Designing a minibinder for a Solitalea protein

The target is a carboxypeptidase regulatory-like domain-containing protein from Solitalea, possibly just one domain of it. The site addressed here consists mostly of loops, with a few strand residues.

Target sequence: MKSILLIYSFLLTIILPNNLNMAFAQTSKECTGICGTIVFKSGNLMPSPDIGVGVGGNSGKPVVREIVIYELTKMSDAESDGPFFRSLKTREIKRVKSDKKGTFSVTLPPGKYSVLVKEDKGLFANISDGDNNINPVAVEKGKMTKLDLVVDYAAAY

The starting design is a helical minibinder of 90 residues: QEDFFAEDARVYFAFRSMLYYYRRLRENPSPELEEAFREYVRKQKRNLREKFPDDPGFLRRFFRHVLRVFRRRGERARRAIEILEEVERE

Here is the predicted structure of the unmutated complex.
């Protein structure tokens, strides 16, 4: 009986630590969160040739903005005036400020979030998914999810 | 020249999200992303129908406007236009 218990304990220890260590080592080498860019667009955006972001015309201007991250939030759980939200019933998780190049990065646990931009008129968002989640982003363990934000309330399409 | 999008958040978000799907399709085309776009358009068609039950022409005007914007983007929008037209007819 003692020898069998030692064998089980030894095997479990060897297998579990090795598998967990390899998984943790791979996870610890990579960050978990959101990174990307934020640009502001104004003026008439019709008709857009297929010019990439940053090449001219309607590519937008990099801006310094506060990016506010909430738990995943449906439009029905928020109060807004057009694309400007006054309140969300969910919890604010983090804030991050973009730099002069419009670049931002934030570490977050794995999960689903709503990402909004602080503007004078409120928290701005302009995209929903089919379940009416506000600017949704999925964050997976061990990677930085790329998110390119476009603040376009001053633009015509 | 209709400004549907400025007056109603759900209409605005539906339109902007369709443009976002188009940009994703251009950058990383795949059958999975095409199906996701198609399902998105279906969901928004149902959502907008439910939101404007007293305006029987609303969906026709919405799709006309969205298709007008996409058609101005030329041949690169062909697949997105096909999907929009297919869902509109459903």
């Amino acid at each position: 009986m003692k020898s069998i218990l030692l064998i089980y304990s030894f095997l479990l220890t060897i297998i579990l630590p090795n598998n967990l260590n390899m998984a943790f080592a791979q996870t610890s080498k990579e960050c978990t969160g959101i990174c990307g860019t934020i640009v502001f667009k104004s003026g008439n955006l019709m008709p857009s040739p297929d010019i990439g972001v940053g090449v001219g015309g309607n590519s937008g201007k990099p801006v310094v903005r506060e990016i506010v991250i909430y738990e995943l939030t449906k439009m029905s759980d928020a109060e807004s005036d057009g694309p400007f939200f006054r309140s969300l019933k969910t919890r604010e998780i983090k804030r991050v400020k973009s730099d002069k190049k419009g670049t931002f990065s934030v570490t977050l646990p794995p999960g689903k979030y709503s990402v909004l931009v602080k503007e004078d008129k409120g928290l701005f968002a302009n995209i929903s998914d089919g379940d009416n989640n506000i600017n949704p982003v999925a964050v997976e363990k061990g990677k930085m999810t790329k998110l390119d934000l476009v603040v376009d309330y001053a633009a015509a399409y | 020249q209709e400004d549907f999008f400025a007056e109603d958040a759900r209409v605005y978000f539906a339109f902007r999200s369709m443009l976002y799907y188009y940009r994703r399709l251009r950058e990383n085309p795949s059958p999975e992303l095409e199906e996701a776009f198609r399902e998105y358009v279906r969901k928004q068609k149902r959502n907008l129908r439910e939101k404007f039950p007293d305006d029987p022409g609303f969906l026709r005007r919405f799709f006309r406007h969205v298709l007008r914007v996409f058609r101005r983007r030329g041949e690169r929008a062909r697949r997105a236009i096909e999907i929009l037209e297919e869902v509109e007819r459903e």

The site includes the target's nonpolar Met75, Pro83 and Phe85, a largely polar loop from Ala125 to Asn132, and Asp152 and Tyr157. The binder meets it mainly through its second and third helices. All structures and effects on binding described here are computed, not measured. Each candidate is made from and compared with the working design, the best one so far.

What happens when the binder's arginine 16 goes to tyrosine and leucine 19 to lysine?

Prediction: The modelled interface deteriorates. Both original residues, on helix 2, lie against target Tyr157, and Arg16 also hydrogen-bonds to it and forms a salt bridge with target Asp152. Tyrosine cannot supply that charge pairing, but the candidate has no reliable placement to show which swap matters.

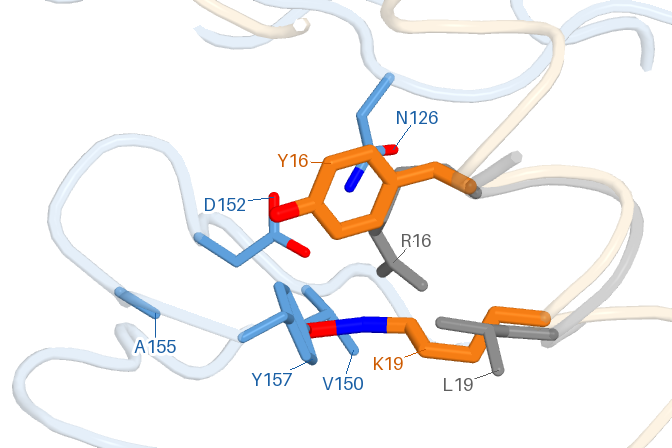
Arginine 16 to tyrosine and leucine 19 to lysine near target Asp152 and Tyr157, with old side chains gray, new ones orange and target residues blue. The close-ups each come from a single predicted structure, whose polar contacts are dashed; the text goes by what most predictions agree on, which may be fewer bonds.

What about tyrosine 12 to arginine with phenylalanine 13 to histidine?

Prediction: This candidate is predicted to bind worse. On helix 2, Tyr12 rests on target Pro83 and Asn126, while Phe13 nestles among target residues including Met75, Pro83 and Phe85. More polar side chains plausibly suit this greasy patch poorly, though their positions are uncertain.

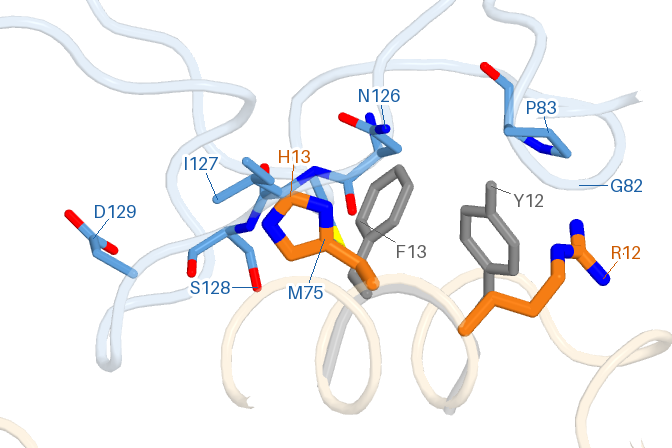
Tyrosine 12 to arginine and phenylalanine 13 to histidine, overlaid on the earlier pose near target Met75, Pro83 and Asn126.

How does glutamine 44 to asparagine fare?

Prediction: Modelled binding is about the same. Gln44, on helix 3, only grazes the target loop around Asp129, and the shorter amide makes no lasting contact. Binder Tyr40 loses a hydrogen bond to target Ser128, at no evident cost.

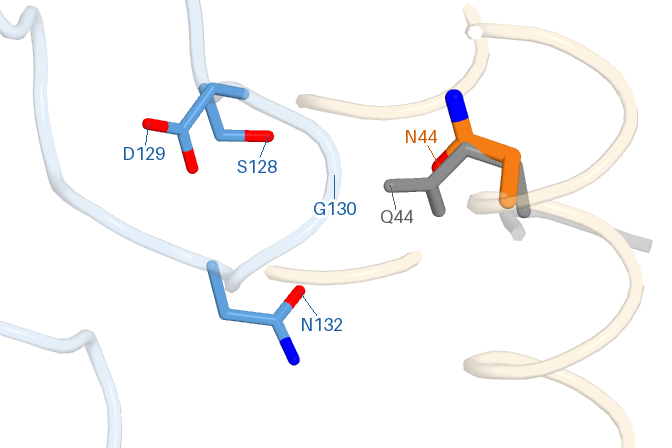
Glutamine 44 to asparagine beside target Ser128, Asp129, Gly130 and Asn132.

What follows from arginine 16 to lysine together with glutamine 44 to lysine?

Prediction: The modelled interface holds level. Lys16 keeps the positive charge, the salt bridge to target Asp152 and the contacts with Tyr157, and also touches target Asn126. Lys44 hydrogen-bonds to target Asn132. The additions bring no net gain, and neither swap is kept.

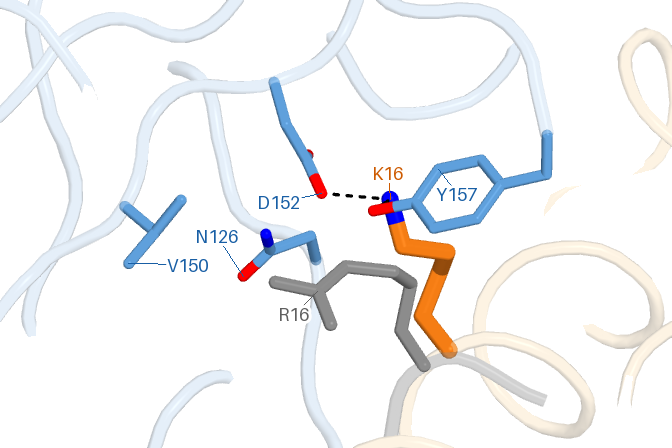
Arginine 16 to lysine among target Asn126, Asp152 and Tyr157.

What is the effect of tyrosine 40 to lysine with arginine 72 to methionine?

Prediction: Worse binding is expected. Tyr40, on helix 3, lies along target Ser128 to Gly130 and hydrogen-bonds to Ser128, whereas Arg72, on helix 4, merely brushes target Pro47. That makes the lost tyrosine the likelier cause, although the new complex cannot be modelled with confidence.

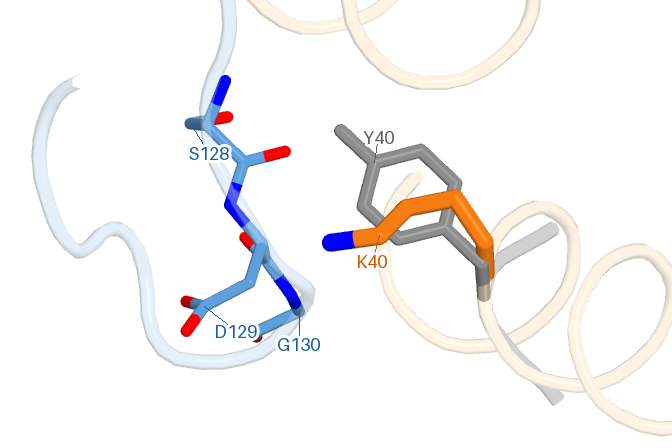
Tyrosine 40 to lysine, superimposed on the earlier pose beside target Ser128, Asp129 and Gly130.

And tyrosine 40 to lysine alone?

Prediction: The modelled interface deteriorates, so this swap is enough to do harm. No dependable pose emerges, but a flexible, charged chain is probably a poor substitute for a flat ring that covers the loop and offers it a hydroxyl.

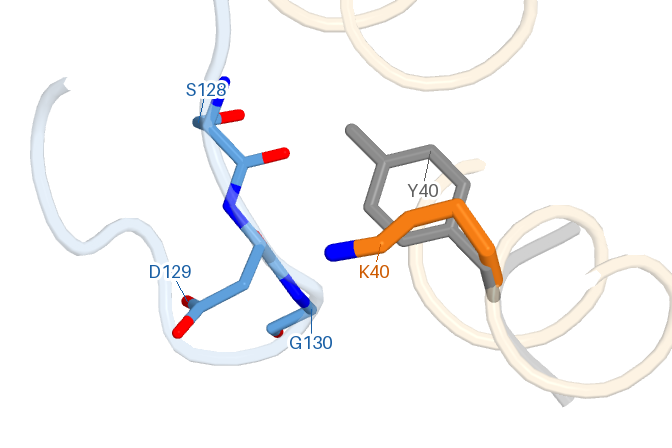
Tyrosine 40 to lysine alone, overlaid on the earlier pose near target Ser128 to Gly130.

What comes of tyrosine 12 to phenylalanine plus arginine 16 to alanine?

Prediction: The design is predicted to bind worse. Phenylalanine retains the ring that meets target Pro83, while alanine is too short to replace arginine against target Asp152 and Tyr157. The second change is more drastic, but paired swaps and an uncertain pose leave the cause open.

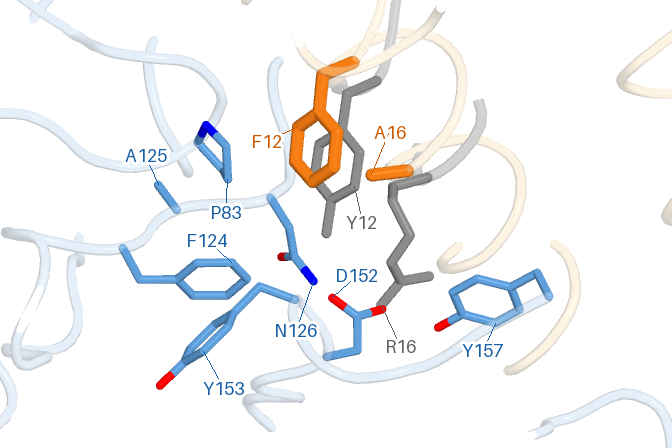
Tyrosine 12 to phenylalanine and arginine 16 to alanine near target Pro83, Asn126, Asp152 and Tyr157.

How does the design respond to leucine 19 to isoleucine and lysine 43 to arginine?

Prediction: Computed binding is essentially unchanged. Arg43, on helix 3, reproduces the lysine's contact with target Gly130 and its salt bridge to Asp131. Ile19 loses the leucine's hold on target Tyr157, suggesting that this contact contributes little. The swaps are set aside.

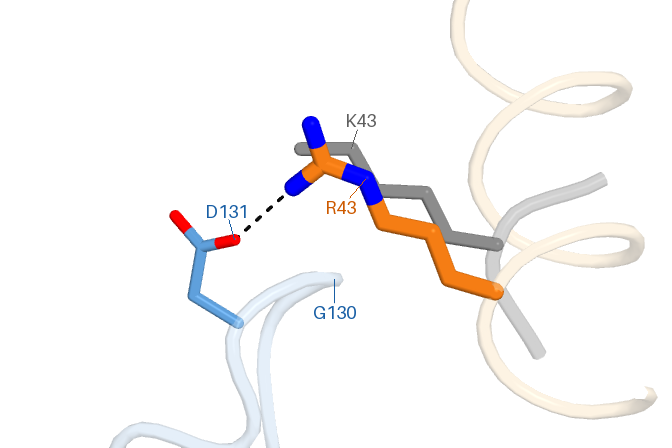
Lysine 43 to arginine beside target Gly130 and Asp131.

What does arginine 26 to alanine do?

Prediction: It leaves the modelled interface much as it is. Neither side chain at this helix 2 position stays in touch with the target, which likely explains the indifference. The starting sequence remains the working design.

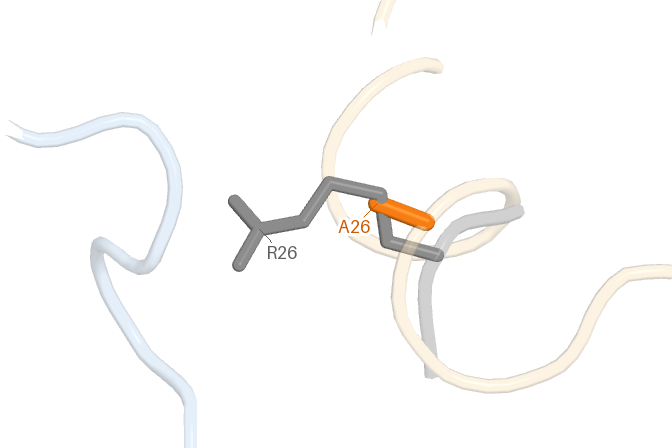
Arginine 26 to alanine, with the old binder overlaid on the new pose and no target residue near enough to draw.

What about phenylalanine 13 to lysine combined with tyrosine 40 to histidine?

Prediction: This pair is predicted to bind worse. Lysine would bring a charge to the nonpolar patch around target Met75, and histidine may be too short to make the tyrosine's bonds to target Ser128. Both are inferences, since the binder's placement is unresolved.

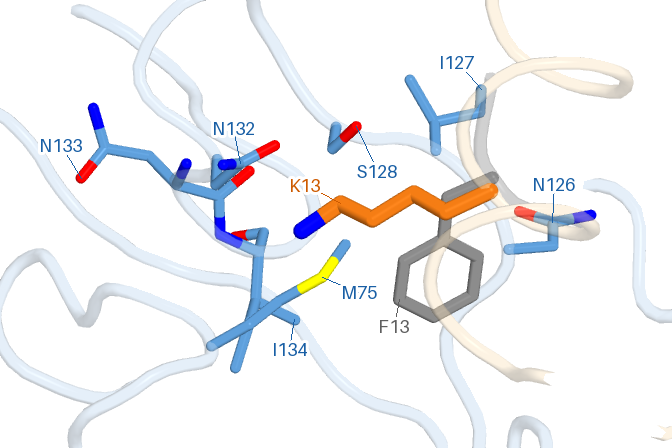
Phenylalanine 13 to lysine, set onto the earlier pose near target Met75, Asn126, Ile127 and Ile134.

What happens with arginine 10 to leucine and arginine 16 to glutamine?

Prediction: The modelled interface improves greatly, and both swaps enter the working design. Leu10, on helix 2, sits against target Met75 as the arginine does, and is plausibly a better partner for that nonpolar side chain. Gln16 gives up target Asp152 and Tyr157 and settles on Asn126, so the salt bridge is dispensable here.

Elsewhere, binder Tyr12 reaches target Phe124, Gln44 gains a hydrogen bond to target Ser128, and Tyr40 loses its bond to that residue's backbone. Binder Arg23 also no longer sits near the like-charged target Lys41. Neither swap can be credited alone.

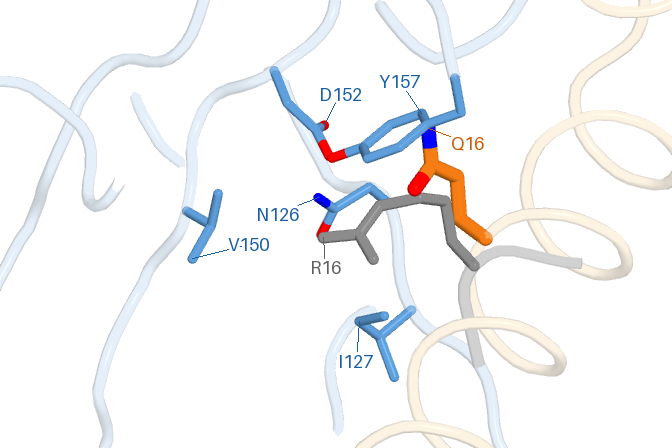
Arginine 16 to glutamine among target Asn126, Ile127, Asp152 and Tyr157.

How do alanine 9 to isoleucine and serine 17 to asparagine fare?

Prediction: Far worse binding is predicted. On helix 2, Ala9 skims target Met75, Ser80 and Gly82, and Ser17 hydrogen-bonds to the backbone of target Ser128. Larger side chains may crowd these close approaches, though no trustworthy pose confirms it.

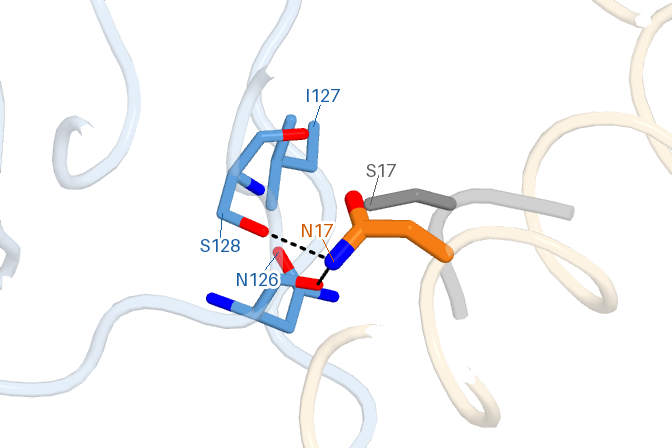
Serine 17 to asparagine beside target Asn126, Ile127 and Ser128.

What results from phenylalanine 13 to arginine with tyrosine 40 to methionine?

Prediction: The modelled interface deteriorates sharply, and the binder shifts. Arg13 still touches target Met75 and Phe85 and bonds to the backbones of Gly82 and Ala125, but loses packing partners including Pro83, Ile127 and Ile134. Met40 keeps only target Asp129, without the bond to Ser128. New hydrogen bonds, including one from binder Gln16 to target Asp152, apparently cannot make up for the losses.

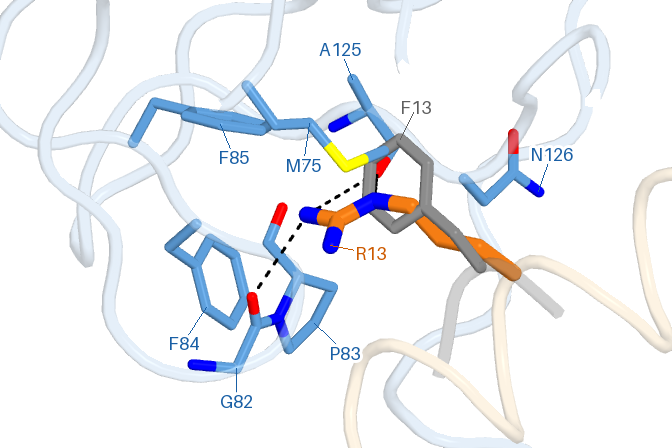
Phenylalanine 13 to arginine among target Met75, Gly82, Pro83, Phe85 and Ala125.

And phenylalanine 13 to methionine with tyrosine 40 to glutamate?

Prediction: This candidate is predicted to bind far worse, and its pose is uncertain. Methionine is nonpolar but more flexible than the ring it replaces, while glutamate would put a negative charge near target Asp129. Repulsion is a reasonable guess, but either swap could contribute.

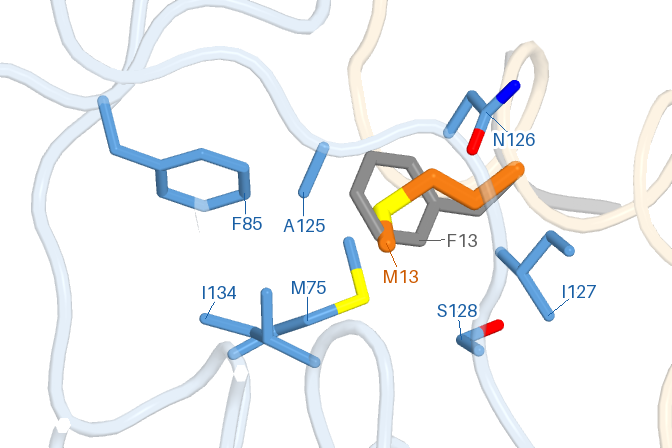
Phenylalanine 13 to methionine near target Met75, Phe85, Ile127 and Ile134.

What does serine 17 to threonine do?

Prediction: The modelled interface improves, and the swap is carried forward. Threonine preserves the hydrogen bond to the backbone of target Ser128, so the contacts do not explain the gain. Its extra methyl group may steady the hydroxyl or fill a little space.

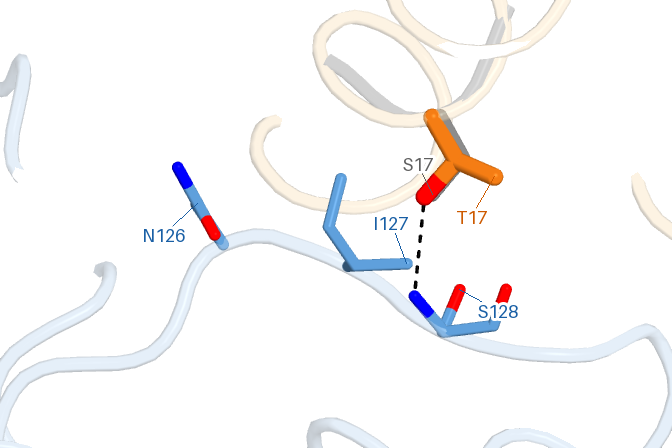
Serine 17 to threonine beside target Asn126, Ile127 and Ser128.

What comes of phenylalanine 13 to leucine with phenylalanine 58 to valine?

Prediction: The candidate is predicted to bind better and becomes the working design. Leu13 keeps the ring's target partners except Ile134, while position 58, on helix 4, has no stable target contact before or after. Binder Ala9 now meets target Phe85, Thr17 meets target Ile127, and Tyr40 regains its bond to the target's Ser128 backbone, although binder Tyr12 and Gln44 shed some contacts. A compact leucine may let the helix seat more closely, but the valine's share is unknown.

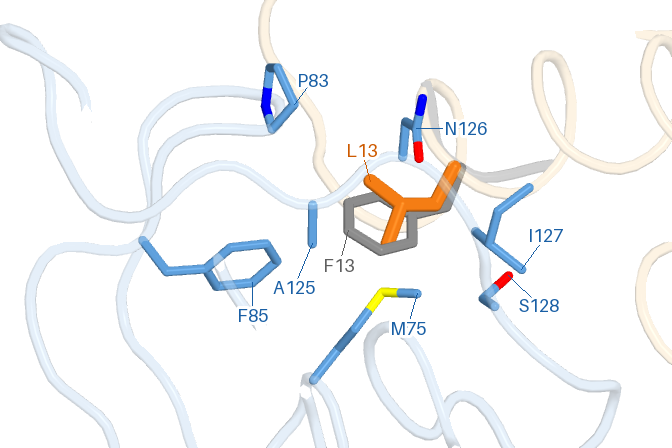
Phenylalanine 13 to leucine among target Met75, Pro83, Phe85 and Ala125 to Ser128.

The best design overall carries Leu10, Leu13, Gln16, Thr17 and Val58: QEDFFAEDALVYLAFQTMLYYYRRLRENPSPELEEAFREYVRKQKRNLREKFPDDPGVLRRFFRHVLRVFRRRGERARRAIEILEEVERE

It is predicted to bind far better than the starting design, and its interface is modelled with confidence.

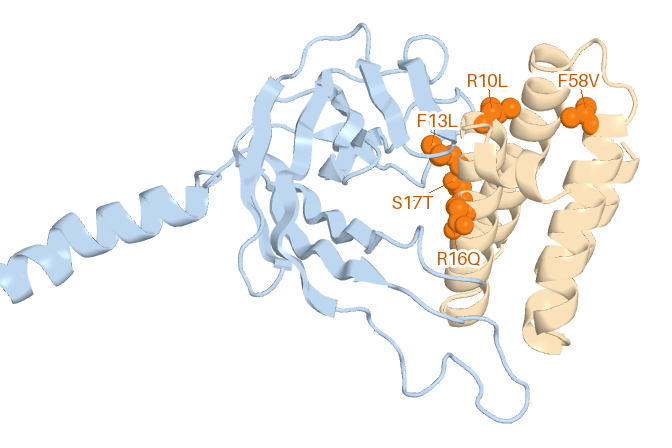
The final complex, with the target pale blue, the binder pale orange and side chains that differ from the start as orange spheres.

Against this target, the predictions favor nonpolar side chains on helix 2 facing the Met75, Pro83 and Phe85 patch: leucine at binder positions 10 and 13, flanked by a small Ala9 and the ring of Tyr12. Along the target's Asn126 to Gly130 stretch, they favor glutamine at binder position 16, threonine at 17 and tyrosine at 40, the last two supported by single swaps. Binder Tyr20, Asn47 and Arg73 add contacts whose importance is untested, while positions 26, 43 and 44 tolerate the changes tried.

The predictions disfavor lysine at binder position 40. With less certainty, because the swaps come in pairs, they also argue against other replacements of that tyrosine, charged or polar residues at 13, tyrosine or alanine at 16, and isoleucine at 9 alongside asparagine at 17. Snug nonpolar packing and hydrogen bonds to the target's Ser128 loop appear to matter more than a salt bridge to its Asp152.